# Designing a minibinder against a cyanobacterial nuclease

The target is a nuclease from Cyanobacteriota, and the sequence shown may be one domain of it. The site spans several strands and the neighbouring loops and helices, mixing hydrophobic, polar and charged side chains.

Target sequence: MLYRLFAIALCLLLASCQKLEMPQGTIAKVERAISGQTIEVISTADKIALLEQIRLIGIDAPDLKQQPWGEAAKQRLEQLIGGKQVLLESDIEEKDQFDRKLAYLWQDKMLLNEQLVKEGYALASVRSRNTKYQQRLINAQEWARLMGKGFWNPERALRQTPAEFRQQNQK

The binder has 64 residues and forms two helices joined by an acidic loop.

Starting sequence: MTLEELIEEYEFAKRRAEFYREMIEKYYENGDDDDDEDFFEYLEEELEITKREIEELEELIEEQ

A model of the two together, with the target as the first chain:
């Protein structure tokens, strides 16, 4: 009878730990933002520094040549990171065709992918098979649009989507 | 900066240069209509910067 009570208590402890799970992923130090949608990180495995390129899942930020919003998005991502570490969470597809790691960026409880969209520095992307936070990103975009945040401000609006700009300025 | 620290920076710079070369090659092999030209331009610039860092670190190591 005593061992049954102990086993029940152990199961409750395990269940309690699972209820408090944070996003799973790896911690990395951000070296720099490359753009509003790409960062370079240094991760350490067995005391060896490794360089990784991270593409933020589910967003589409203006190209750097797409002034003024390309540079603004890059700088805002730098500010949000604030020189701190980030948690990199993967979805179903872990790498893109350029061998960049695909990740959601977390800082504490803040999803940085979502924050950029909510502030009007990136569009939500619906073209990804990585859809874990797709509804959150869509909702953040509607908020930014309705509230006139960032490049949704009608006085400073983005005139082309990032995809349209890339297609027009291809090679 | 100690010799050991210089060697560590040198080895890291060499790994970065190799990494950037590999990524540039993958860009040429796998590029399509959804190409990320900001990313490609970043890789090319960083490779050149890293090559200069390697040369500078080699000189500093030789001075030790």
């Amino acid at each position: 009878m005593l061992y049954r009570l102990f086993a029940i208590a152990l199961c409750l402890l395990l269940a309690s730990c699972q209820k408090l799970e944070m996003p799973q992923g790896t911690i990395a130090k951000v070296e720099r933002a490359i753009s509003g949608q790409t960062i370079e990180v240094i991760s350490t495995a067995d005391k060896i520094a490794l360089l990784e390129q991270i593409r933020l899942i589910g967003i589409d930020a203006p190209d750097l040549k797409q002034q003024p919003w390309g540079e603004a998005a890059k700088q805002r991502l730098e500010q949000l990171i604030g020189g701190k570490q980030v948690l990199l969470e993967s979805d179903i597809e872990e790498k893109d065709q350029f061998d960049r790691k695909l990740a959601y960026l977390w800082q504490d409880k803040m999803l940085l992918n979502e924050q950029l969209v909510k502030e009007g520095y990136a569009l939500a992307s619906v073209r990804s098979r990585n859809t874990k936070y797709q509804q959150r990103l869509i909702n953040a975009q509607e908020w930014a649009r309705l509230m006139g945040k960032g490049f949704w401000n009608p006085e400073r609006a983005l005139r082309q989507t990032p995809a349209e700009f890339r297609q027009q300025n291809q090679k | 900066m100690t010799l050991e620290e210089l060697i560590e920076e040198y080895e890291f710079a060499k790994r970065r240069a190799e990494f950037y070369r590999e990524m540039i090659e993958k860009y040429y092999e796998n590029g399509d209509d959804d190409d990320d030209e900001d990313f490609f331009e970043y890789l090319e610039e960083e490779l050149e910067i890293t090559k200069r860092e390697i040369e500078e670190l080699e000189e500093l190591i030789e001075e030790q």

Every structure and binding outcome here comes from computation, and none from measurement. Each candidate is built from the best design so far, called the reference, and compared with it. Substitutions always refer to the binder.

## 1. D32L

Binder D32 sits in the loop and has no lasting contact with the target. With D32L, the binder is predicted to bind less tightly, so the starting design remains the reference. The candidate cannot be placed reliably on the target, so contacts offer no explanation. Aspartate may simply suit this loop better than a hydrophobic leucine.

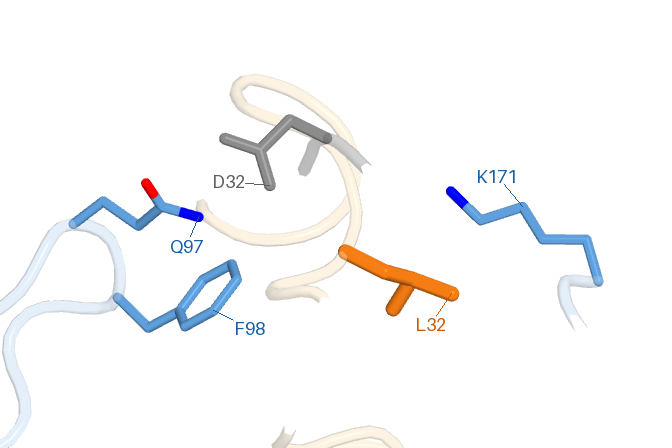
D32L laid onto the reference pose near target Q97, F98 and K171, with the old side chain gray, the new one orange and target residues blue. The close-ups each come from a single predicted structure, whose polar contacts are dashed; the text follows the consensus of the predictions, so the two can differ.

## 2. D35E

Binder D35, also in the loop, forms a salt bridge with target K171. Engineered into the reference, D35E roughly preserves predicted binding and is not kept. The longer glutamate pairs with target R55 and R127, and its backbone hydrogen-bonds to target R166. It also approaches the negatively charged target D60, which may offset those gains.

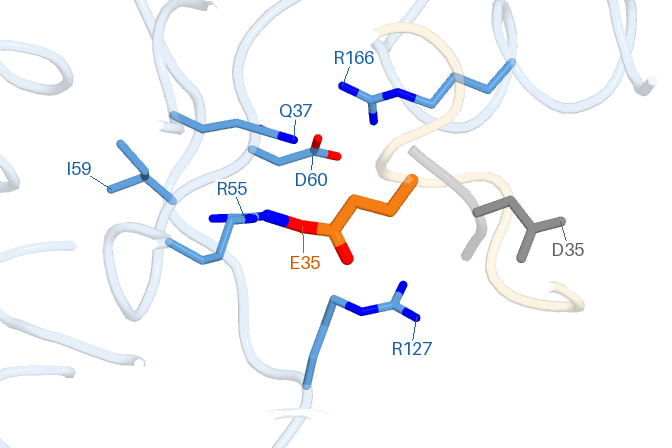
D35E, with the old binder laid onto the new pose, near target R55, D60, R127 and R166.

## 3. F39D

Binder F39, in helix 2, rests against target I34, Q53 and R100. If F39D is made, the binder is expected to bind far better, and this candidate becomes the reference.

The aspartate hydrogen-bonds to target S35, Q37 and T38 and forms a salt bridge with target R100. Nearby, binder D36 gains a salt bridge with target R55. The likely lesson is that this patch, rich in hydrogen-bond donors and positive charge, suits a small carboxylate better than a ring that cannot satisfy those donors.

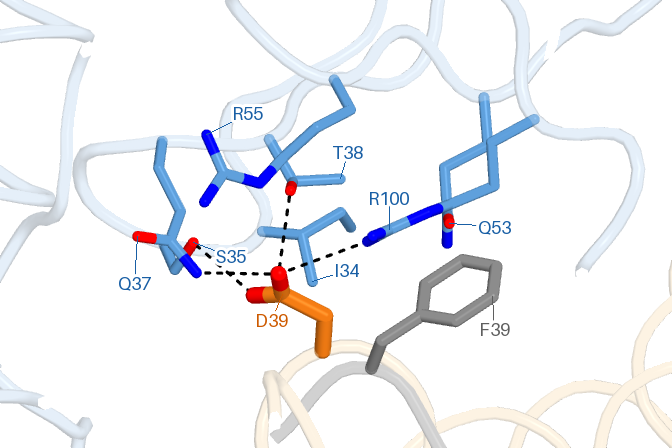
F39D among target I34, S35, Q37, T38 and R100.

## 4. K14L/D33P

Neither binder K14, in helix 1, nor D33, in the loop, holds a steady target contact. Adding K14L/D33P should make computed binding much weaker, and the pair is dropped. The proline meets target Q170, the leucine stays out of the interface, and binder D39 loses its hydrogen bond to target S35. A stiffer loop might displace helix 2, but the two effects cannot be separated.

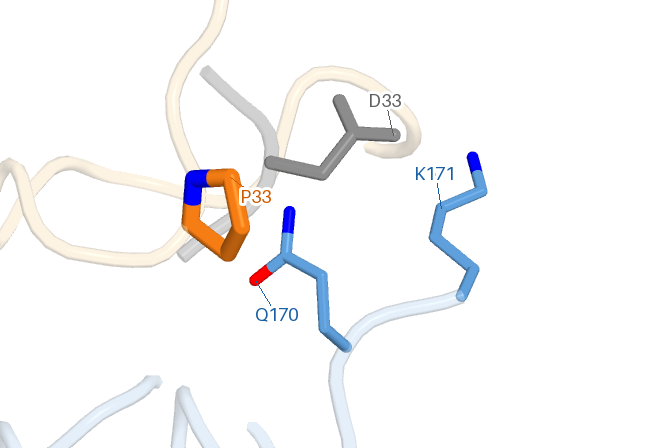
D33P near target Q170 and K171.

## 5. R15I/E46L

Binder R15, in helix 1, lies against target I48 and hydrogen-bonds to the backbone of target A49. Binder E46, in helix 2, forms a salt bridge with target R32. R15I/E46L seems to enhance predicted affinity, and both substitutions join F39D in the reference.

The new contacts are slight: I15 grazes target L51, and L46 grazes target R32 and I34. Binder F12 gains contact with target L51, while binder D39 gains target I34 but loses its bond to target Q37. A better seating on the hydrophobic strand residues is plausible, though this candidate alone cannot assign the credit.

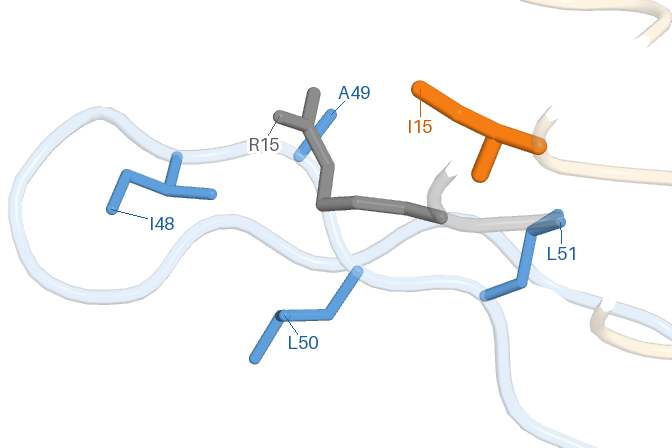
R15I beside target I48, A49, L50 and L51.

## 6. L43N

Binder L43, in helix 2, packs against target I34. With L43N, the modelled binder holds the target far less tightly, so leucine stays. Asparagine makes a hydrogen bond to target Q53 but gives up the I34 contact. That bond probably cannot repay the lost hydrophobic packing and the cost of taking an amide out of water.

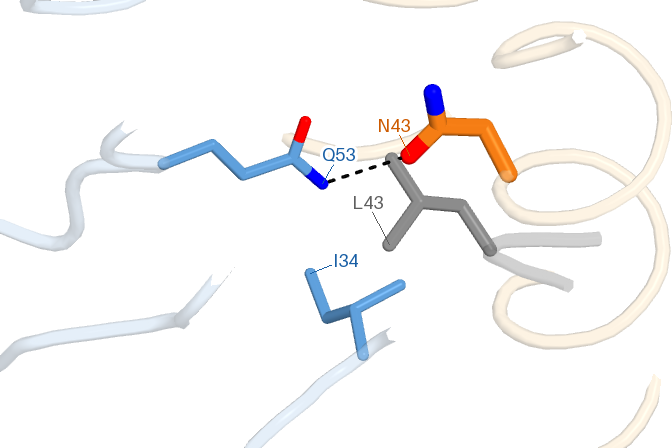
L43N with target I34 and Q53.

## 7. F19Y/D33R

Binder F19, in helix 1, lies across target L51, E52 and Q53, while binder D33 has no stable partner. Engineered into the reference, F19Y/D33R greatly loosens predicted binding and is discarded.

Tyrosine keeps the ring's contacts and adds a hydrogen bond to the backbone of target Q53, while arginine only brushes target K171. The pose shifts, however, and binder F12, M23 and D39 each lose packing. Either substitution could be responsible, and an added hydrogen bond does not guarantee a better interface.

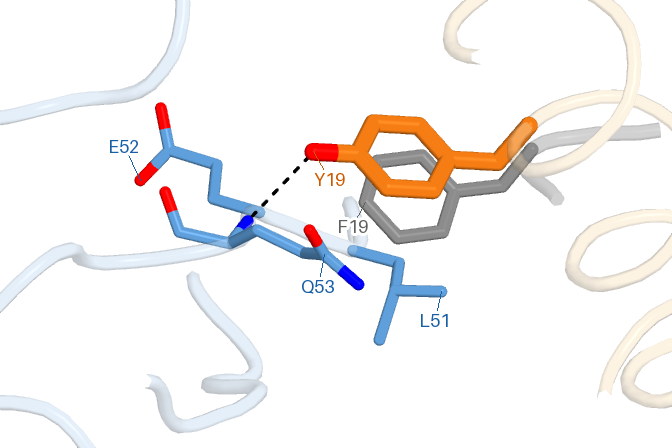
F19Y against target L51, E52 and Q53.

## 8. Y27M/L43Y

Binder Y27, in helix 1, contacts target F98, and binder L43 contacts target I34. If Y27M/L43Y is made, the binder is expected to bind far worse, and the reference stands. No reliable pose emerges, so explanations are tentative. Tyrosine may be too bulky at position 43, or methionine may be a poor replacement for the ring at 27.

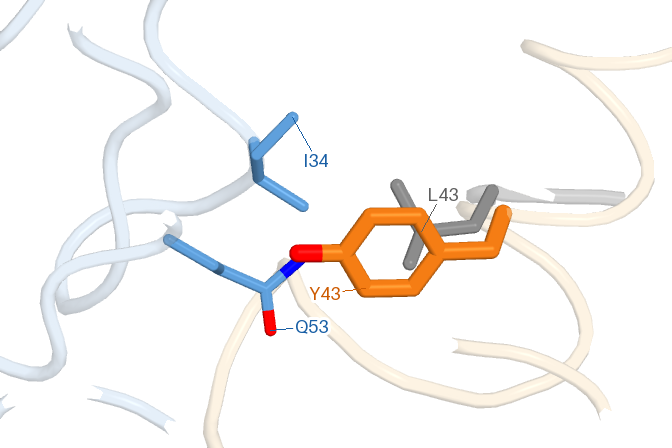
L43Y laid onto the reference pose near target I34 and Q53.

## 9. I15R/D35E

Binder I15 only skims target L51, and D35 has no persistent contact in the current reference. Adding I15R/D35E should leave computed binding about the same, so neither is adopted. Arginine recovers its bond to the backbone of target A49. Glutamate again pairs with target R127 while sitting near target D60. These polar gains may be cancelled by desolvation and charge repulsion.

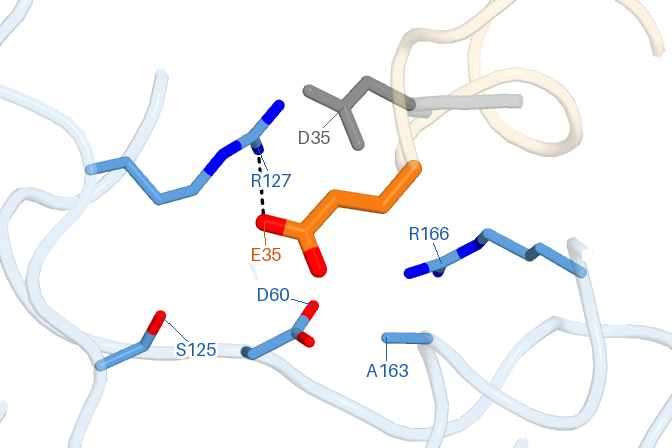
D35E near target D60, R127 and R166.

## 10. F40D

Binder F40, in helix 2, leans on target F98 and R100. F40D seems to diminish predicted affinity and is rejected. The aspartate finds no steady partner, and binder D36 and D38 lose some packing. The exchange that helps at position 39 thus fails one residue along, probably because it removes useful ring contacts without gaining hydrogen bonds of its own.

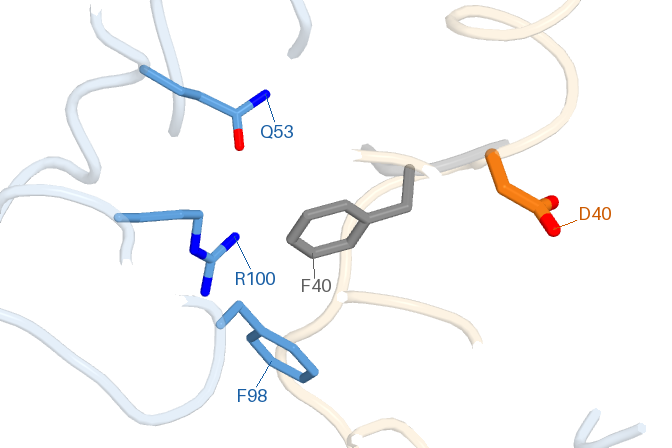
F40D near target Q53, F98 and R100.

## 11. Y27F/N30L

Binder Y27 touches target F98. Binder N30, at the end of helix 1, touches target Q97 and F98 and hydrogen-bonds to the Q97 backbone. With Y27F/N30L, the binder is predicted to bind about as tightly, and the reference is unchanged. Both new side chains keep the packing. Leucine cannot make the hydrogen bond, which may be dispensable or compensated by a new one from binder D35 to target Q97.

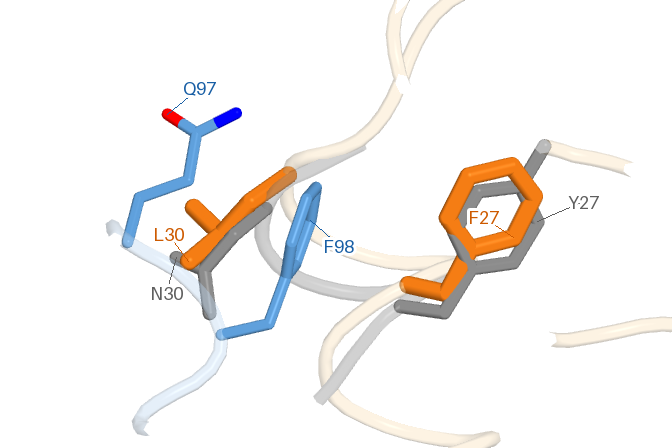
Y27F and N30L beside target Q97 and F98.

## 12. I15R/Y27F

Binder I15 has marginal contact with target L51, and Y27 rests on target F98. Engineered into the reference, I15R/Y27F largely preserves modelled binding and is not carried forward. Arginine just reaches target A49 and L51, and phenylalanine stays on F98. As in candidate 9, restoring arginine has no evident cost, which hints that E46L matters more in candidate 5.

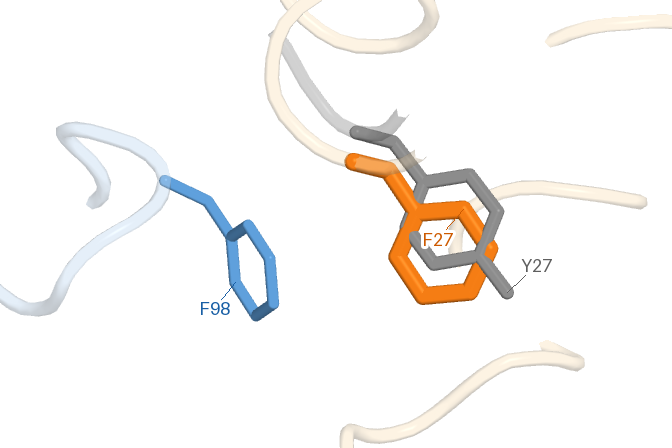
Y27F next to target F98.

## 13. Y27F

Here binder Y27, which packs against target F98, is changed alone. If Y27F is made, the binder is expected to bind about equally well, and the reference keeps tyrosine. Phenylalanine holds the same contact, suggesting that the ring does the work and the hydroxyl adds little.

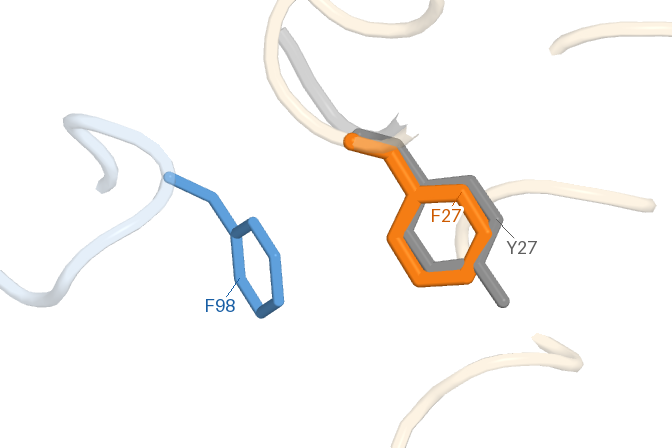
Y27F with the side chain of target F98.

## 14. I15R/L46M

Binder I15 lightly contacts target L51, and L46 lightly contacts target R32 and I34. Adding I15R/L46M should make predicted binding much weaker, so the pair is set aside.

Arginine returns to target I48 and A49, while methionine grazes only target R32. Binder F12, F19 and M23 lose contact with target I42, Q53 and R100, respectively. Because I15R is tolerated in other pairings, suspicion falls on L46M or the combination. Branched leucine may seat the helices better than flexible methionine, though its faint contacts do not explain so large a change.

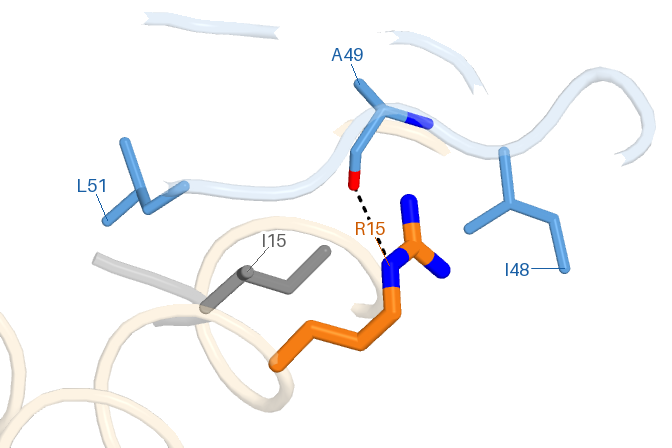
I15R near target I48, A49 and L51.

## 15. R16K/E37R

Binder R16, in helix 1, lies on target L51, close to the like-charged target R32. Binder E37, in helix 2, has no regular partner. R16K/E37R seems to leave computed affinity essentially intact and is not retained. Lysine reproduces both the packing and the proximity of like charges, so little probably changes there. The new arginine reaches target Q170 without evident benefit.

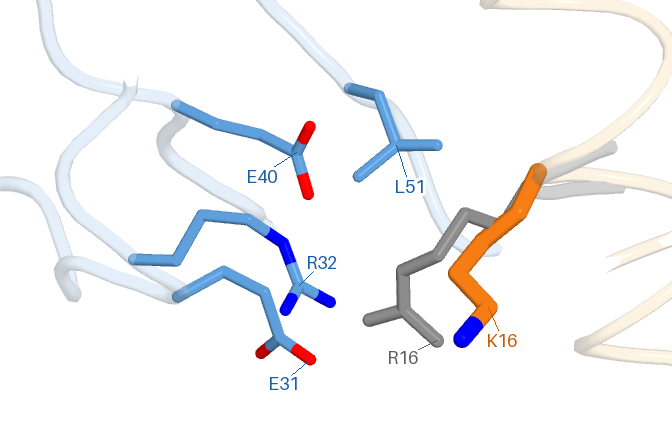
R16K among target E31, R32, E40 and L51.

## 16. Y20S/D36Y

Binder Y20, in helix 1, packs against and hydrogen-bonds to target E40. Binder D36, in the loop, forms salt bridges with target R55 and R100 and hydrogen-bonds to target Q37. With Y20S/D36Y, the binder is predicted to bind far less tightly, and the pair is rejected. Its position on the target is uncertain. Serine is probably too short to reach E40, and tyrosine lacks the charge to pair with the arginines, but either loss could dominate.

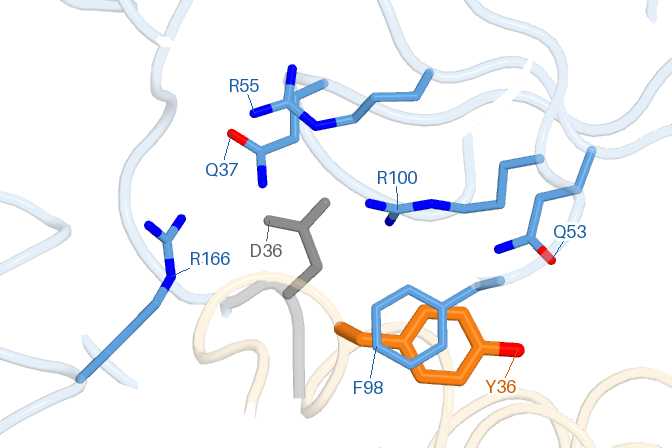
D36Y laid onto the reference pose near target Q37, R55 and R100.

## 17. F40Y

Binder F40 sits against target F98 and R100, and tyrosine adds only a hydroxyl. Engineered into the reference, F40Y loosens predicted binding, so phenylalanine stays. The new ring makes no lasting target contact, and binder Y27 gains hydrogen bonds to target Q53 and R100, just as with F40D. Both results suggest that this position prefers a wholly nonpolar side chain.

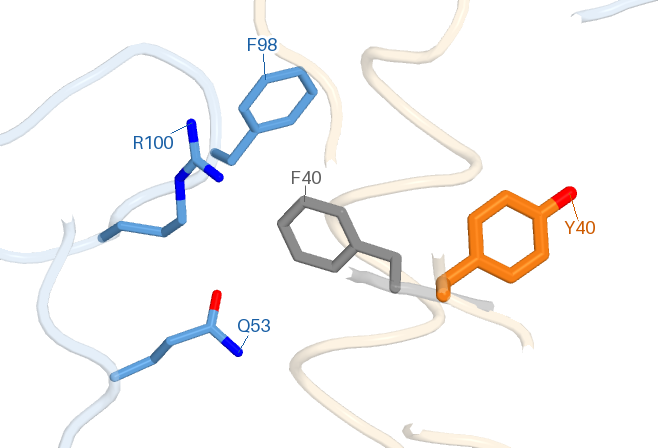
F40Y near target Q53, F98 and R100.

## What the target asks of a binder

The best design is candidate 5, which carries R15I/F39D/E46L. It has a confidently modelled interface and is predicted to bind far better than the starting design.

Final sequence: MTLEELIEEYEFAKIRAEFYREMIEKYYENGDDDDDEDDFEYLEELLEITKREIEELEELIEEQ

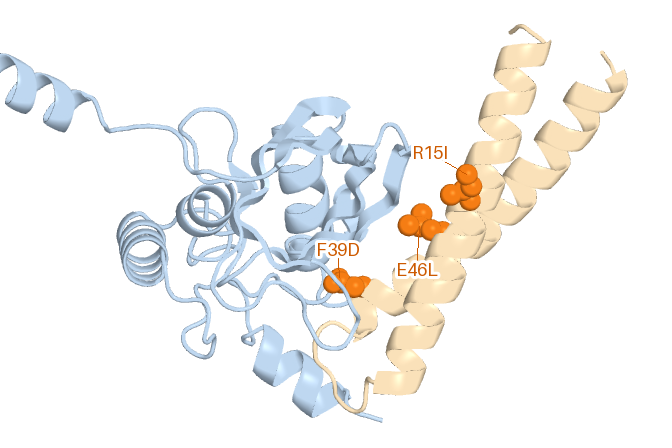
The final complex, with the target pale blue, the binder pale orange and the side chains changed by R15I/F39D/E46L as orange spheres.

Most clearly, the predictions favor aspartate at binder position 39, facing target S35, T38 and R100. Binder D36 extends this acidic patch to target R55, and Y20 bonds to target E40, although these two are tested only together.

Around this polar centre, the predictions favor nonpolar packing: binder F40 against target F98 and R100, L43 against target I34, and probably leucine at 46. Binder F12, F19 and M23 cover the target strands, though none is tested alone. Either tyrosine or phenylalanine serves at binder position 27, and positions 15, 16, 30, 35 and 37 appear more forgiving.

The predictions argue against polar groups at binder positions 40 and 43 and leucine at 32. They also suggest caution with methionine at 46 and with changes at 33, both seen only in paired substitutions. A new hydrogen bond or salt bridge is not enough by itself: the favored side chains match their patch of the target while preserving the packing around it.